Side-chain swaps in a nanobody against methyltransferase G

The target is ribosomal RNA small subunit methyltransferase G from Eubacteriales, possibly a single domain of it. The site spans strands, neighbouring loops and a helical surface, mixing hydrophobic and charged side chains.

Target sequence: MKDVIISELKQKYGEEMTAKMFAYMGKILAANEHINLTAVREEDEFLEKHILDSLTCNDCDEFKAAEVVVDMGTGGGFPGIPLAITNPDKKFVLADSLNKRLKIIEQFAAELCIDNIELLHIRAEDMGQNPAYREKADICVSRAVASLDVLSELCLPLVRKGGYFISYKGDGAEDEFDVAKRAISILGGKLDRIEKPSLKNAYISGHCLLLVKKVAHTPKRFPRKAGAAKKSPIR

Starting nanobody sequence: QLQLVESGGGLVQAGGSMRLSCAASRNIYGALMGWHRQAPGKQRELVAKIKLGKTDYADSVKGRFTISRDNTKNTVYLQMNSLKVEDTAVYYCAADAGLRNDLYWGQGTQVTVSS

The predicted pose of the binder on its target:
């Protein structure tokens, strides 16, 4: 399993990028002994669940064309860090509300010379109302655990007209879209497609990417104040 | 808005040392930060920059100046040793942050090196 994954990554991304991703994994796993960054404790599971899953966005033409990317709710740096390692010419802003996580990512990125990131300690709702970030991203990616209607309110305000919100989802993505369709429309988005990458992953069933195109501006009232989207999703 | 406030400038004799500080109004983890200077009658030039622990220096200050960062205080430092008269300038803190590479400048602090 690990040897096959290493060989495929080296073939696609070369030895240097593959070595950086593995070094980052090692640092996260070691830090996880003292700080709960992930429930994942095994290298094979980590490679599939965090590394390979994160990289699936690289195969989307819309992502290939993007220059400026936001990772909303980056957590342990996923999908943001694997994407930043494999796309040195793109700028990534990794946002999270937990400062402890961002300090760890900063340390590991510095040690590994990952130069194309900015780390932002901010709530998504505040980021989406901030003129420096509102409707400025080519793409917002998110692997955060929340319903699509909630994620759309948090992420679409960051995306420029003509850009994309790309949501990492698993089983039930079409049903989630059906529930979130009205919210996406109100927020200025339209589903472009559901991409099902060719992913050999023993730990994640039904992985897909929902690509939501930003076709109109998000109304100024969105995102609502902190907590409102989760408490009362747009339906 | 990001605000940058420099401090620590003043008068120093040649061969002396001085430390400049740049306090940022909010957390800017991972942002590219730097020091520039503008001597009388000259254009502003990069002195030192730092991003995620990686540093780079102008040739004229290499080995004499050290840039560092304290994320707990949102502060970037420039330690200037073995100062020369030609180091006399207004020193500006700069940050390159935000989605579209917004460039932020401090107000500047005067450093005067006397012989």
């Amino acid at each position: 399993m690990k040897d096959v994954i290493i060989s495929e990554l080296k073939q696609k991304y070369g030895e240097e990028m593959t070595a950086k991703m593995f070094a980052y994994m090692g640092k996260i796993l070691a830090a996880n002994e003292h700080i709960n960054l992930t429930a994942v404790r095994e290298e094979d599971e980590f490679l599939e669940k965090h590394i390979l899953d994160s990289l699936t966005c690289n195969d989307c033409d819309e992502f290939k064309a993007a220059e400026v990317v936001v990772d909303m709710g980056t957590g342990g740096g996923f999908p943001g860090i694997p994407l930043a390692i494999t796309n040195p010419d793109k700028k990534f802003v990794l946002a999270d509300s937990l400062n402890k996580r961002l300090k760890i990512i900063e340390q590991f990125a510095a040690e590994l010379c990952i130069d194309n990131i900015e780390l932002l300690h901010i709530r998504a709702e505040d980021m989406g109302q901030n003129p420096a970030y509102r409707e400025k991203a080519d793409i917002c990616v998110s692997r955060a655990v929340a319903s699509l209607d909630v994620l759309s309110e948090l992420c679409l305000p960051l995306v420029r007209k003509g850009g994309y919100f790309i949501s990492y989802k698993g089983d039930g993505a079409e049903d989630e879209f059906d529930v979130a369709k009205r919210a996406i429309s109100i927020l200025g988005g339209k589903l472009d497609r559901i991409e099902k990458p060719s992913l050999k992953n023993a730990y994640i069933s039904g992985h897909c990417l929902l690509l939501v195109k930003k076709v109109a501006h998000t109304p100024k009232r969105f995102p609502r104040k902190a907590g409102a989207a989760k408490k009362s999703p747009i339906r | 808005q990001l605000q940058l406030v420099e401090s620590g400038g003043g008068l120093v004799q040649a061969g002396g040392s001085m430390r400049l500080s740049c306090a940022a109004s909010r957390n800017i983890y991972g942002a590219l930060m730097g020091w520039h200077r503008q001597a009388p009658g000259k254009q502003r030039e990069l002195v030192a920059k730092i991003k995620l622990g990686k540093t780079d220096y102008a040739d004229s200050v290499k080995g004499r100046f050290t840039i560092s960062r304290d994320n707990t205080k949102n502060t970037v430092y420039l330690q200037m040793n073995s100062l020369k008269v030609e180091d006399t300038a207004v020193y500006y803190c700069a940050a390159d942050a935000g989605l579209r590479n917004d460039l932020y400048w401090g107000q500047g602090t005067q450093v005067t090196v006397s012989s």

Residues are numbered sequentially along each chain, not by an antibody scheme. Each mutant is compared with the parent, the best design so far. All structures and binding effects here are computed predictions, and experiments might show something different.

1. Gly30Arg, in CDR1, is predicted to diminish binding. The glycine lies lightly against target Glu106, Ile117, Glu118 and Leu119, and the mutant cannot be placed reliably on the target. There is probably too little room for a long side chain.

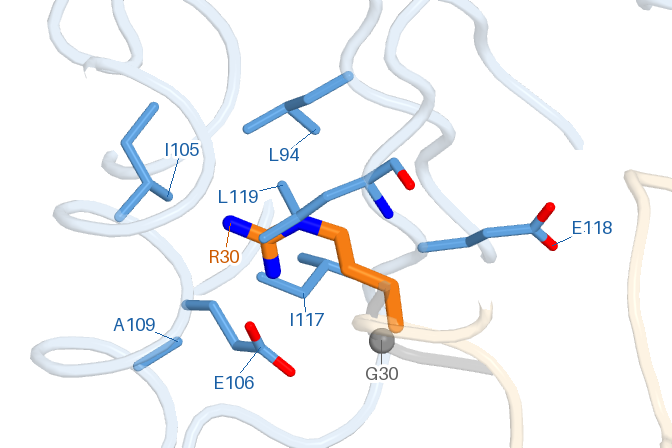
Gly30Arg overlaid on the parent's pose near target Glu106, Ile117, Glu118 and Leu119, with the old residue gray, the new orange and the target blue. Dashes in these pictures mark polar contacts in a single prediction; some don't hold up in repeat predictions, and the text doesn't count them.

2. With Gly98Asn in CDR3, predicted affinity decreases. The glycine backbone hydrogen-bonds to target Lys91 and Glu118, whereas asparagine leaves the binding mode uncertain. Its side chain may hinder that close backbone approach.

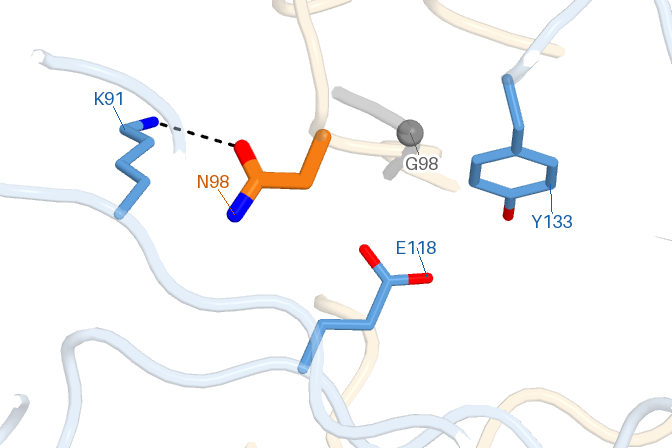
Gly98Asn with target Lys91, Glu118 and Tyr133.

3. The CDR2 swap Lys51Ile lowers predicted affinity. Lysine rests against target Asp115 and hydrogen-bonds to the Ile117 backbone. Isoleucine's side chain cannot donate such a bond, which may be why no dependable complex emerges.

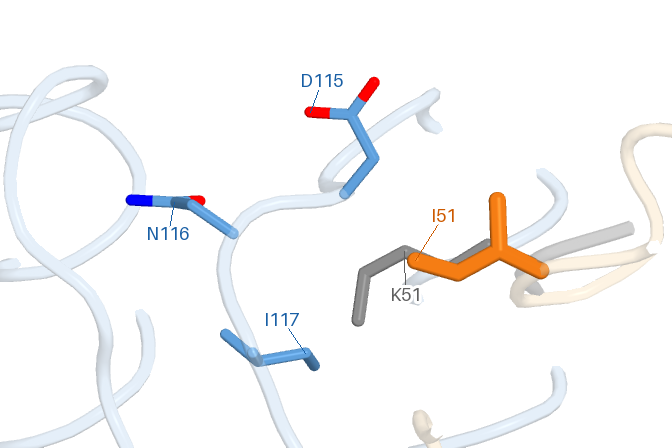
Lys51Ile with target Asp115, Asn116 and Ile117.

4. Gly53Arg, also in CDR2, is predicted to boost binding and is carried forward. Glycine only grazes target Ala110, while arginine hydrogen-bonds to its backbone. The added reach apparently outweighs losses elsewhere: binder Asn27 gives up its hydrogen bond to target Asn99, and binder Lys51 its contacts with target Asp115 and Ile117.

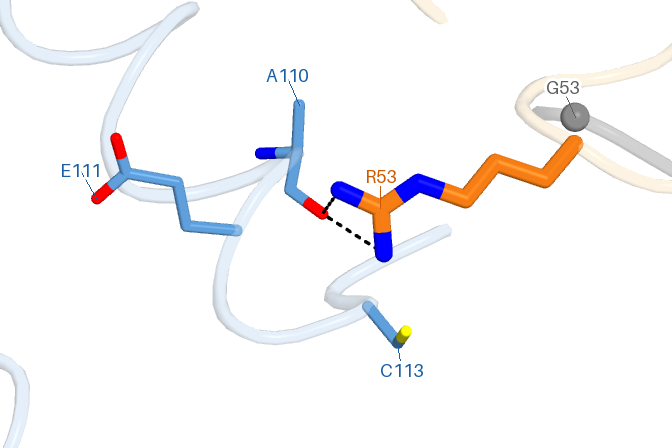
Gly53Arg with target Ala110, Glu111 and Cys113, the earlier binder overlaid on the new pose.

5. Tyr29Leu in CDR1 decreases predicted affinity. In this parent, tyrosine lies against target Glu106, Ala109, Ala110, Ile117 and Leu119 and hydrogen-bonds to the backbones of Ala110 and Ile114. Leucine keeps only the Glu106 and Leu119 contacts. Losing the ring and hydroxyl seems to cost more than binder Arg100 gains by settling against target Lys136.

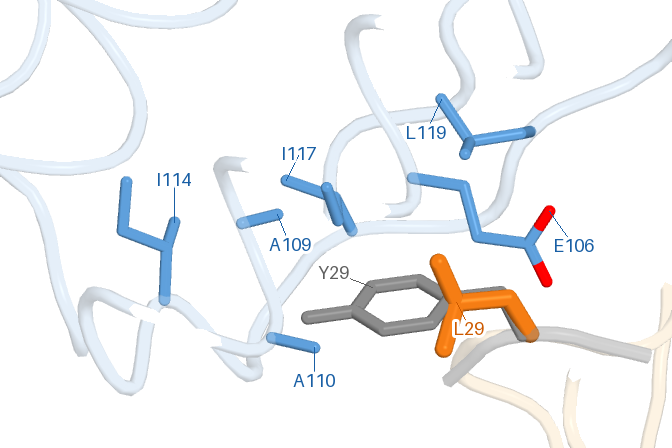
Tyr29Leu with target Glu106, Ala110, Ile114 and Leu119.

6. Lys54Tyr in CDR2 is predicted to diminish binding sharply. Lysine makes only slight contact with target Asp115, yet the mutant has no convincing placement. A positive charge may suit this acidic neighbour, but the contact alone does not explain so large a loss.

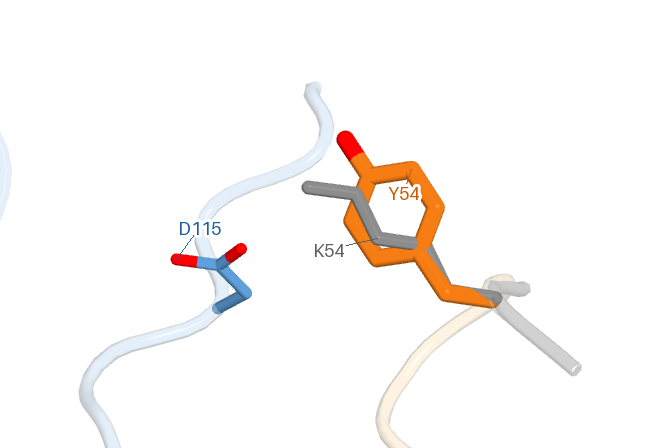
Lys54Tyr overlaid on the parent's pose beside target Asp115.

7. With Gly30Lys, predicted affinity falls steeply. Glycine now just brushes target Ile117 and Glu118, and lysine leaves the complex poorly defined. As with arginine, crowding against the target strand is a plausible cause.

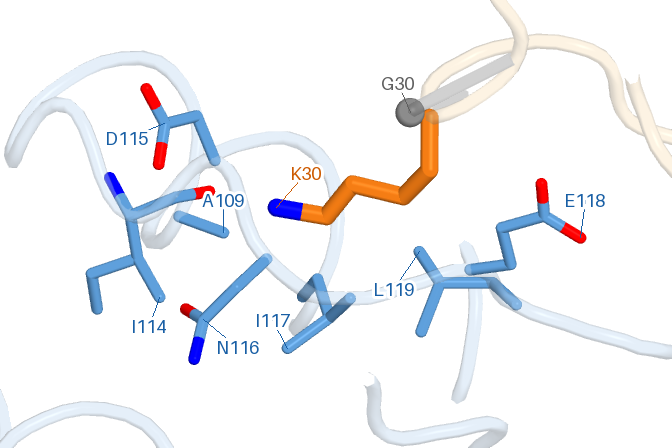
Gly30Lys overlaid on the parent's pose near target Asp115, Ile117 and Glu118.

8. Arg100Pro in CDR3 greatly reduces predicted affinity. Arginine hydrogen-bonds to the backbone of target Lys136 and forms a salt bridge with Asp138, despite the nearby positive charge of target Arg160. The mutant finds no reliable pose, perhaps because proline both removes those side-chain interactions and constrains the loop.

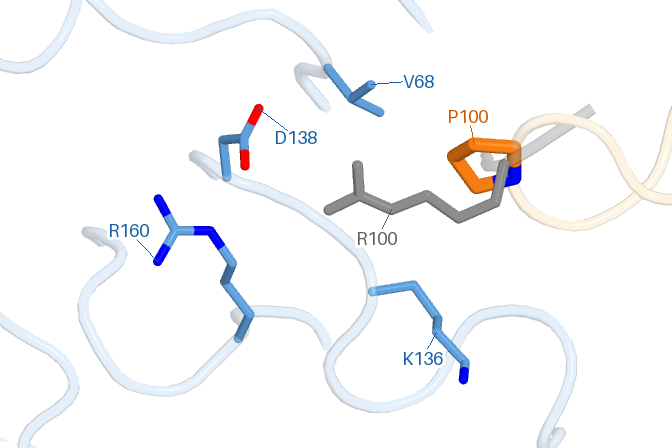
Arg100Pro overlaid on the parent's pose near target Lys136, Asp138 and Arg160.

9. The CDR1 swap Arg26Val is predicted to weaken binding. Arginine leans on target Leu120 and hydrogen-bonds to Tyr133, while the mutant's position is uncertain. Short, nonpolar valine probably cannot supply the same combination of reach and bonding.

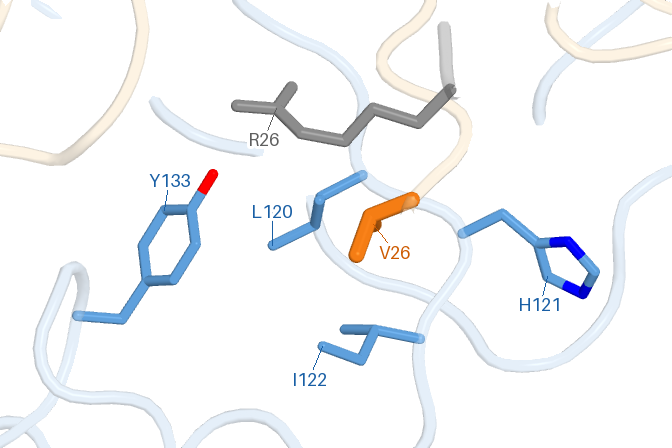
Arg26Val with target Leu120, His121 and Tyr133.

10. Gly30Glu brings a large decrease in predicted affinity. Glycine's light contact with target Ile117 and Glu118 gives way to an unsettled complex. Repulsion from Glu118 could contribute, but long side chains of either charge fare poorly here, suggesting that size is the shared problem.

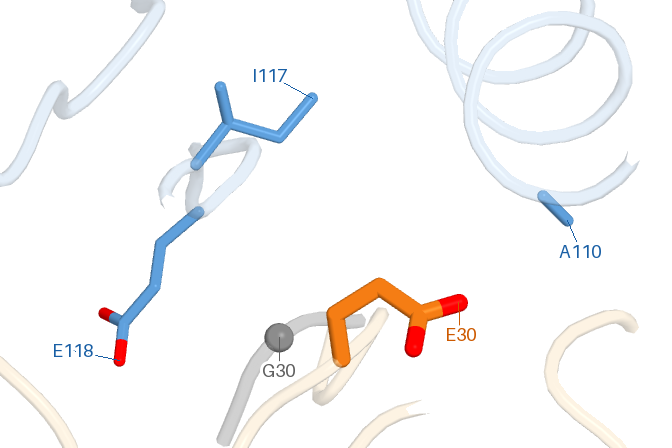
Gly30Glu overlaid on the parent's pose near target Ala110, Ile117 and Glu118.

11. Asp102Tyr in CDR3 is predicted to diminish binding greatly. Aspartate scarcely meets target Ala132, and the mutant yields no trustworthy arrangement. So faint a contact does not explain the loss, though a bulky ring might disturb the loop's shape.

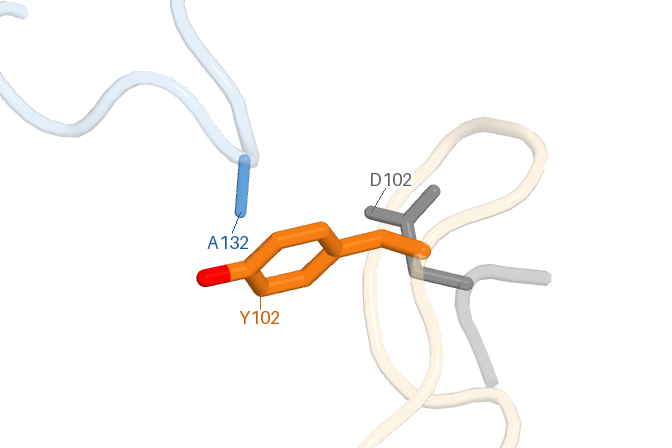
Asp102Tyr with target Ala132.

12. With Ala97Pro, also in CDR3, predicted affinity drops sharply. Alanine sits at the fringe of target Lys91 and Glu118, and the mutant cannot be positioned with confidence. Proline may distort the backbone that neighbouring binder Gly98 uses to bond with those residues.

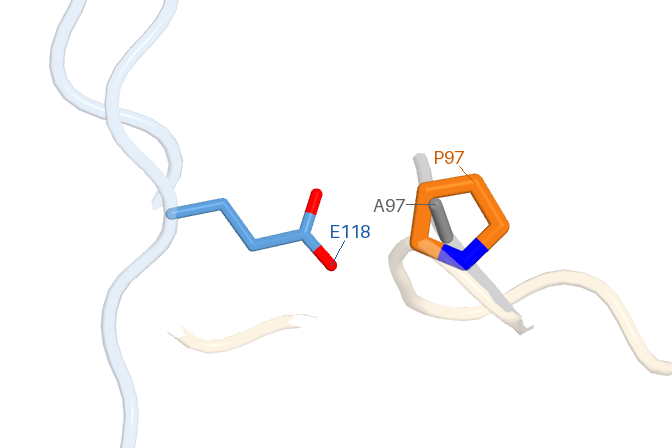
Ala97Pro overlaid on the parent's pose beside target Glu118.

13. Ala31Val in CDR1 is predicted to boost binding greatly, and this mutant becomes the parent. Alanine hardly reaches target Glu118, whereas valine fits against it, probably filling a small gap with its extra methyl groups. Binder Arg26 also gains a salt bridge to Glu118, and binder Arg100 packs against target Lys136, so the benefit may extend across the interface.

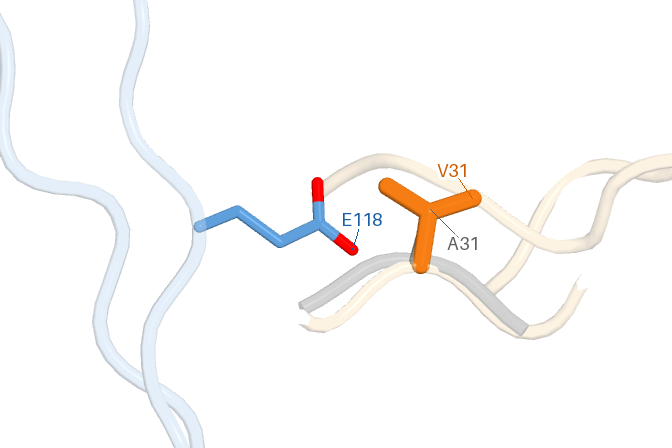
Ala31Val with target Glu118.

14. With Asp96Glu in CDR3, predicted affinity increases, and the swap is kept. The side chain lengthens without changing charge, and its contact with target Glu118 stays marginal. Binder Arg100 even loses its salt bridge to target Asp138. The contacts do not account for this gain.

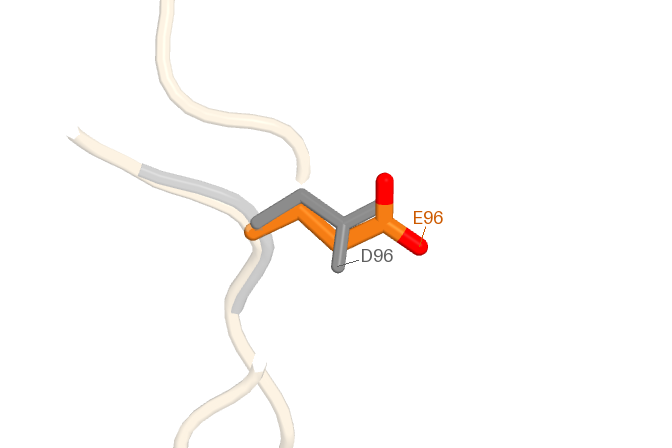
Asp96Glu, with no target residue near enough to draw.

15. Val31Thr decreases predicted affinity. Threonine resembles valine in shape but has a hydroxyl in place of a methyl, and it only skims target Glu118. Binder Tyr29 gains contact with target Leu119 as binder Asn27 loses it, and framework Asn71 loses its hydrogen bond to target Glu106. Taken with alanine, this suggests that the position needs nonpolar bulk.

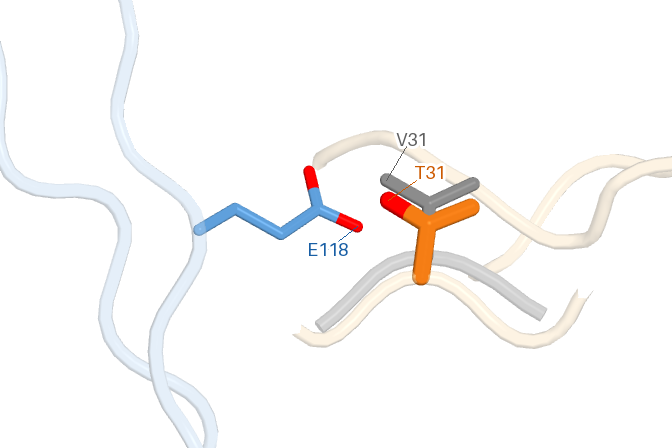
Val31Thr with target Glu118.

16. Tyr29Glu is predicted to diminish binding severely. Tyrosine's packing on target Ala109, Ala110 and Ile117 disappears, as do its hydrogen bonds to the Ala109, Ala110 and Ile114 backbones. Glutamate lies against target Glu106 and Leu119, pairing backbone to backbone with the latter. Binder Asn27 trades its contacts for backbone bonds to target Leu119 and His121 and packing on His121, while binder Arg100 stops packing on target Lys136. An acid probably suits this largely nonpolar patch beside Glu106 even less than leucine does.

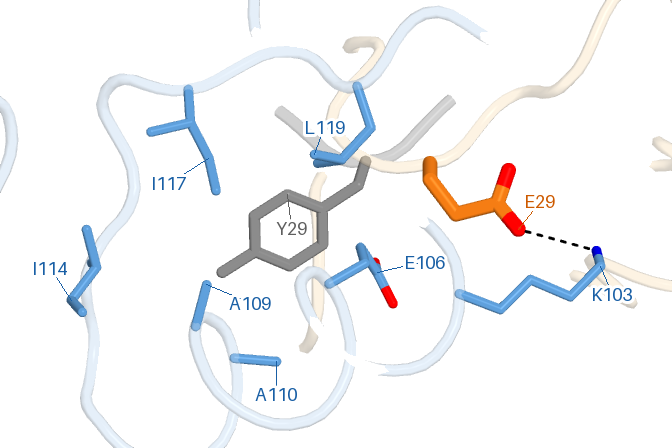
Tyr29Glu with target Glu106, Ala109, Ala110, Ile117 and Leu119.

17. Gly98Ala leaves predicted affinity about the same, so the parent stays. Alanine preserves the backbone hydrogen bonds to target Lys91 and Glu118 and adds contact with Tyr133. Binder Tyr29 regains target Leu119, and binder Arg100 its salt bridge to target Asp138, without net benefit. A methyl group seems to fit where asparagine does not.

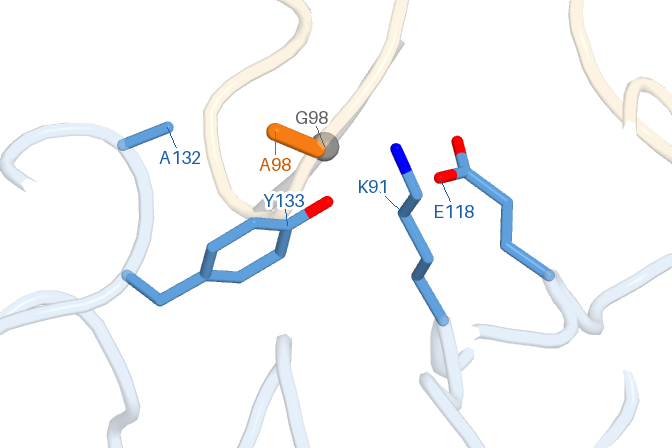
Gly98Ala with target Lys91, Glu118, Ala132 and Tyr133.

The best design is mutant 14, which combines Ala31Val, Gly53Arg and Asp96Glu. Its predicted affinity is far above that of the start, and its interface is modelled with confidence.

Final nanobody sequence: QLQLVESGGGLVQAGGSMRLSCAASRNIYGVLMGWHRQAPGKQRELVAKIKLRKTDYADSVKGRFTISRDNTKNTVYLQMNSLKVEDTAVYYCAAEAGLRNDLYWGQGTQVTVSS

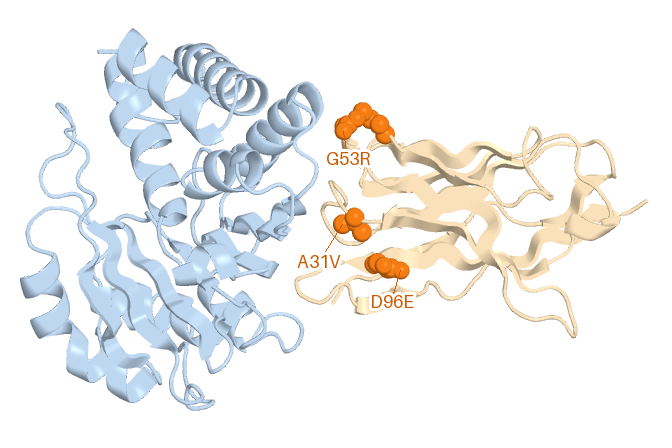
The whole final complex, with the target pale blue, the binder pale orange and the side chains changed by Ala31Val, Gly53Arg and Asp96Glu as orange spheres.

In CDR1, the predictions favor tyrosine at position 29, with its ring against target Glu106, Ala109, Ala110 and Ile117 and its hydroxyl available to the target backbone. They favor glycine at 30, nonpolar valine at 31 against target Glu118, and arginine at 26 reaching target Leu120 and Tyr133. In CDR2, they favor long, positive side chains at 51, 53 and 54. Binder Arg53 ends up against target Cys113, with a salt bridge to Asp115.

In CDR3, they favor glutamate at 96, glycine or alanine at 98 for backbone bonding, and arginine at 100 against target Lys136. Binder Leu99, never varied, occupies a largely hydrophobic patch that includes target Val68, Val70, Val93 and Tyr133. The predictions argue against leucine or glutamate at 29, long charged residues at 30, threonine at 31, asparagine at 98, proline at 97 or 100, and tyrosine at 54 or 102. On this target, a residue that makes little contact is not necessarily free to change.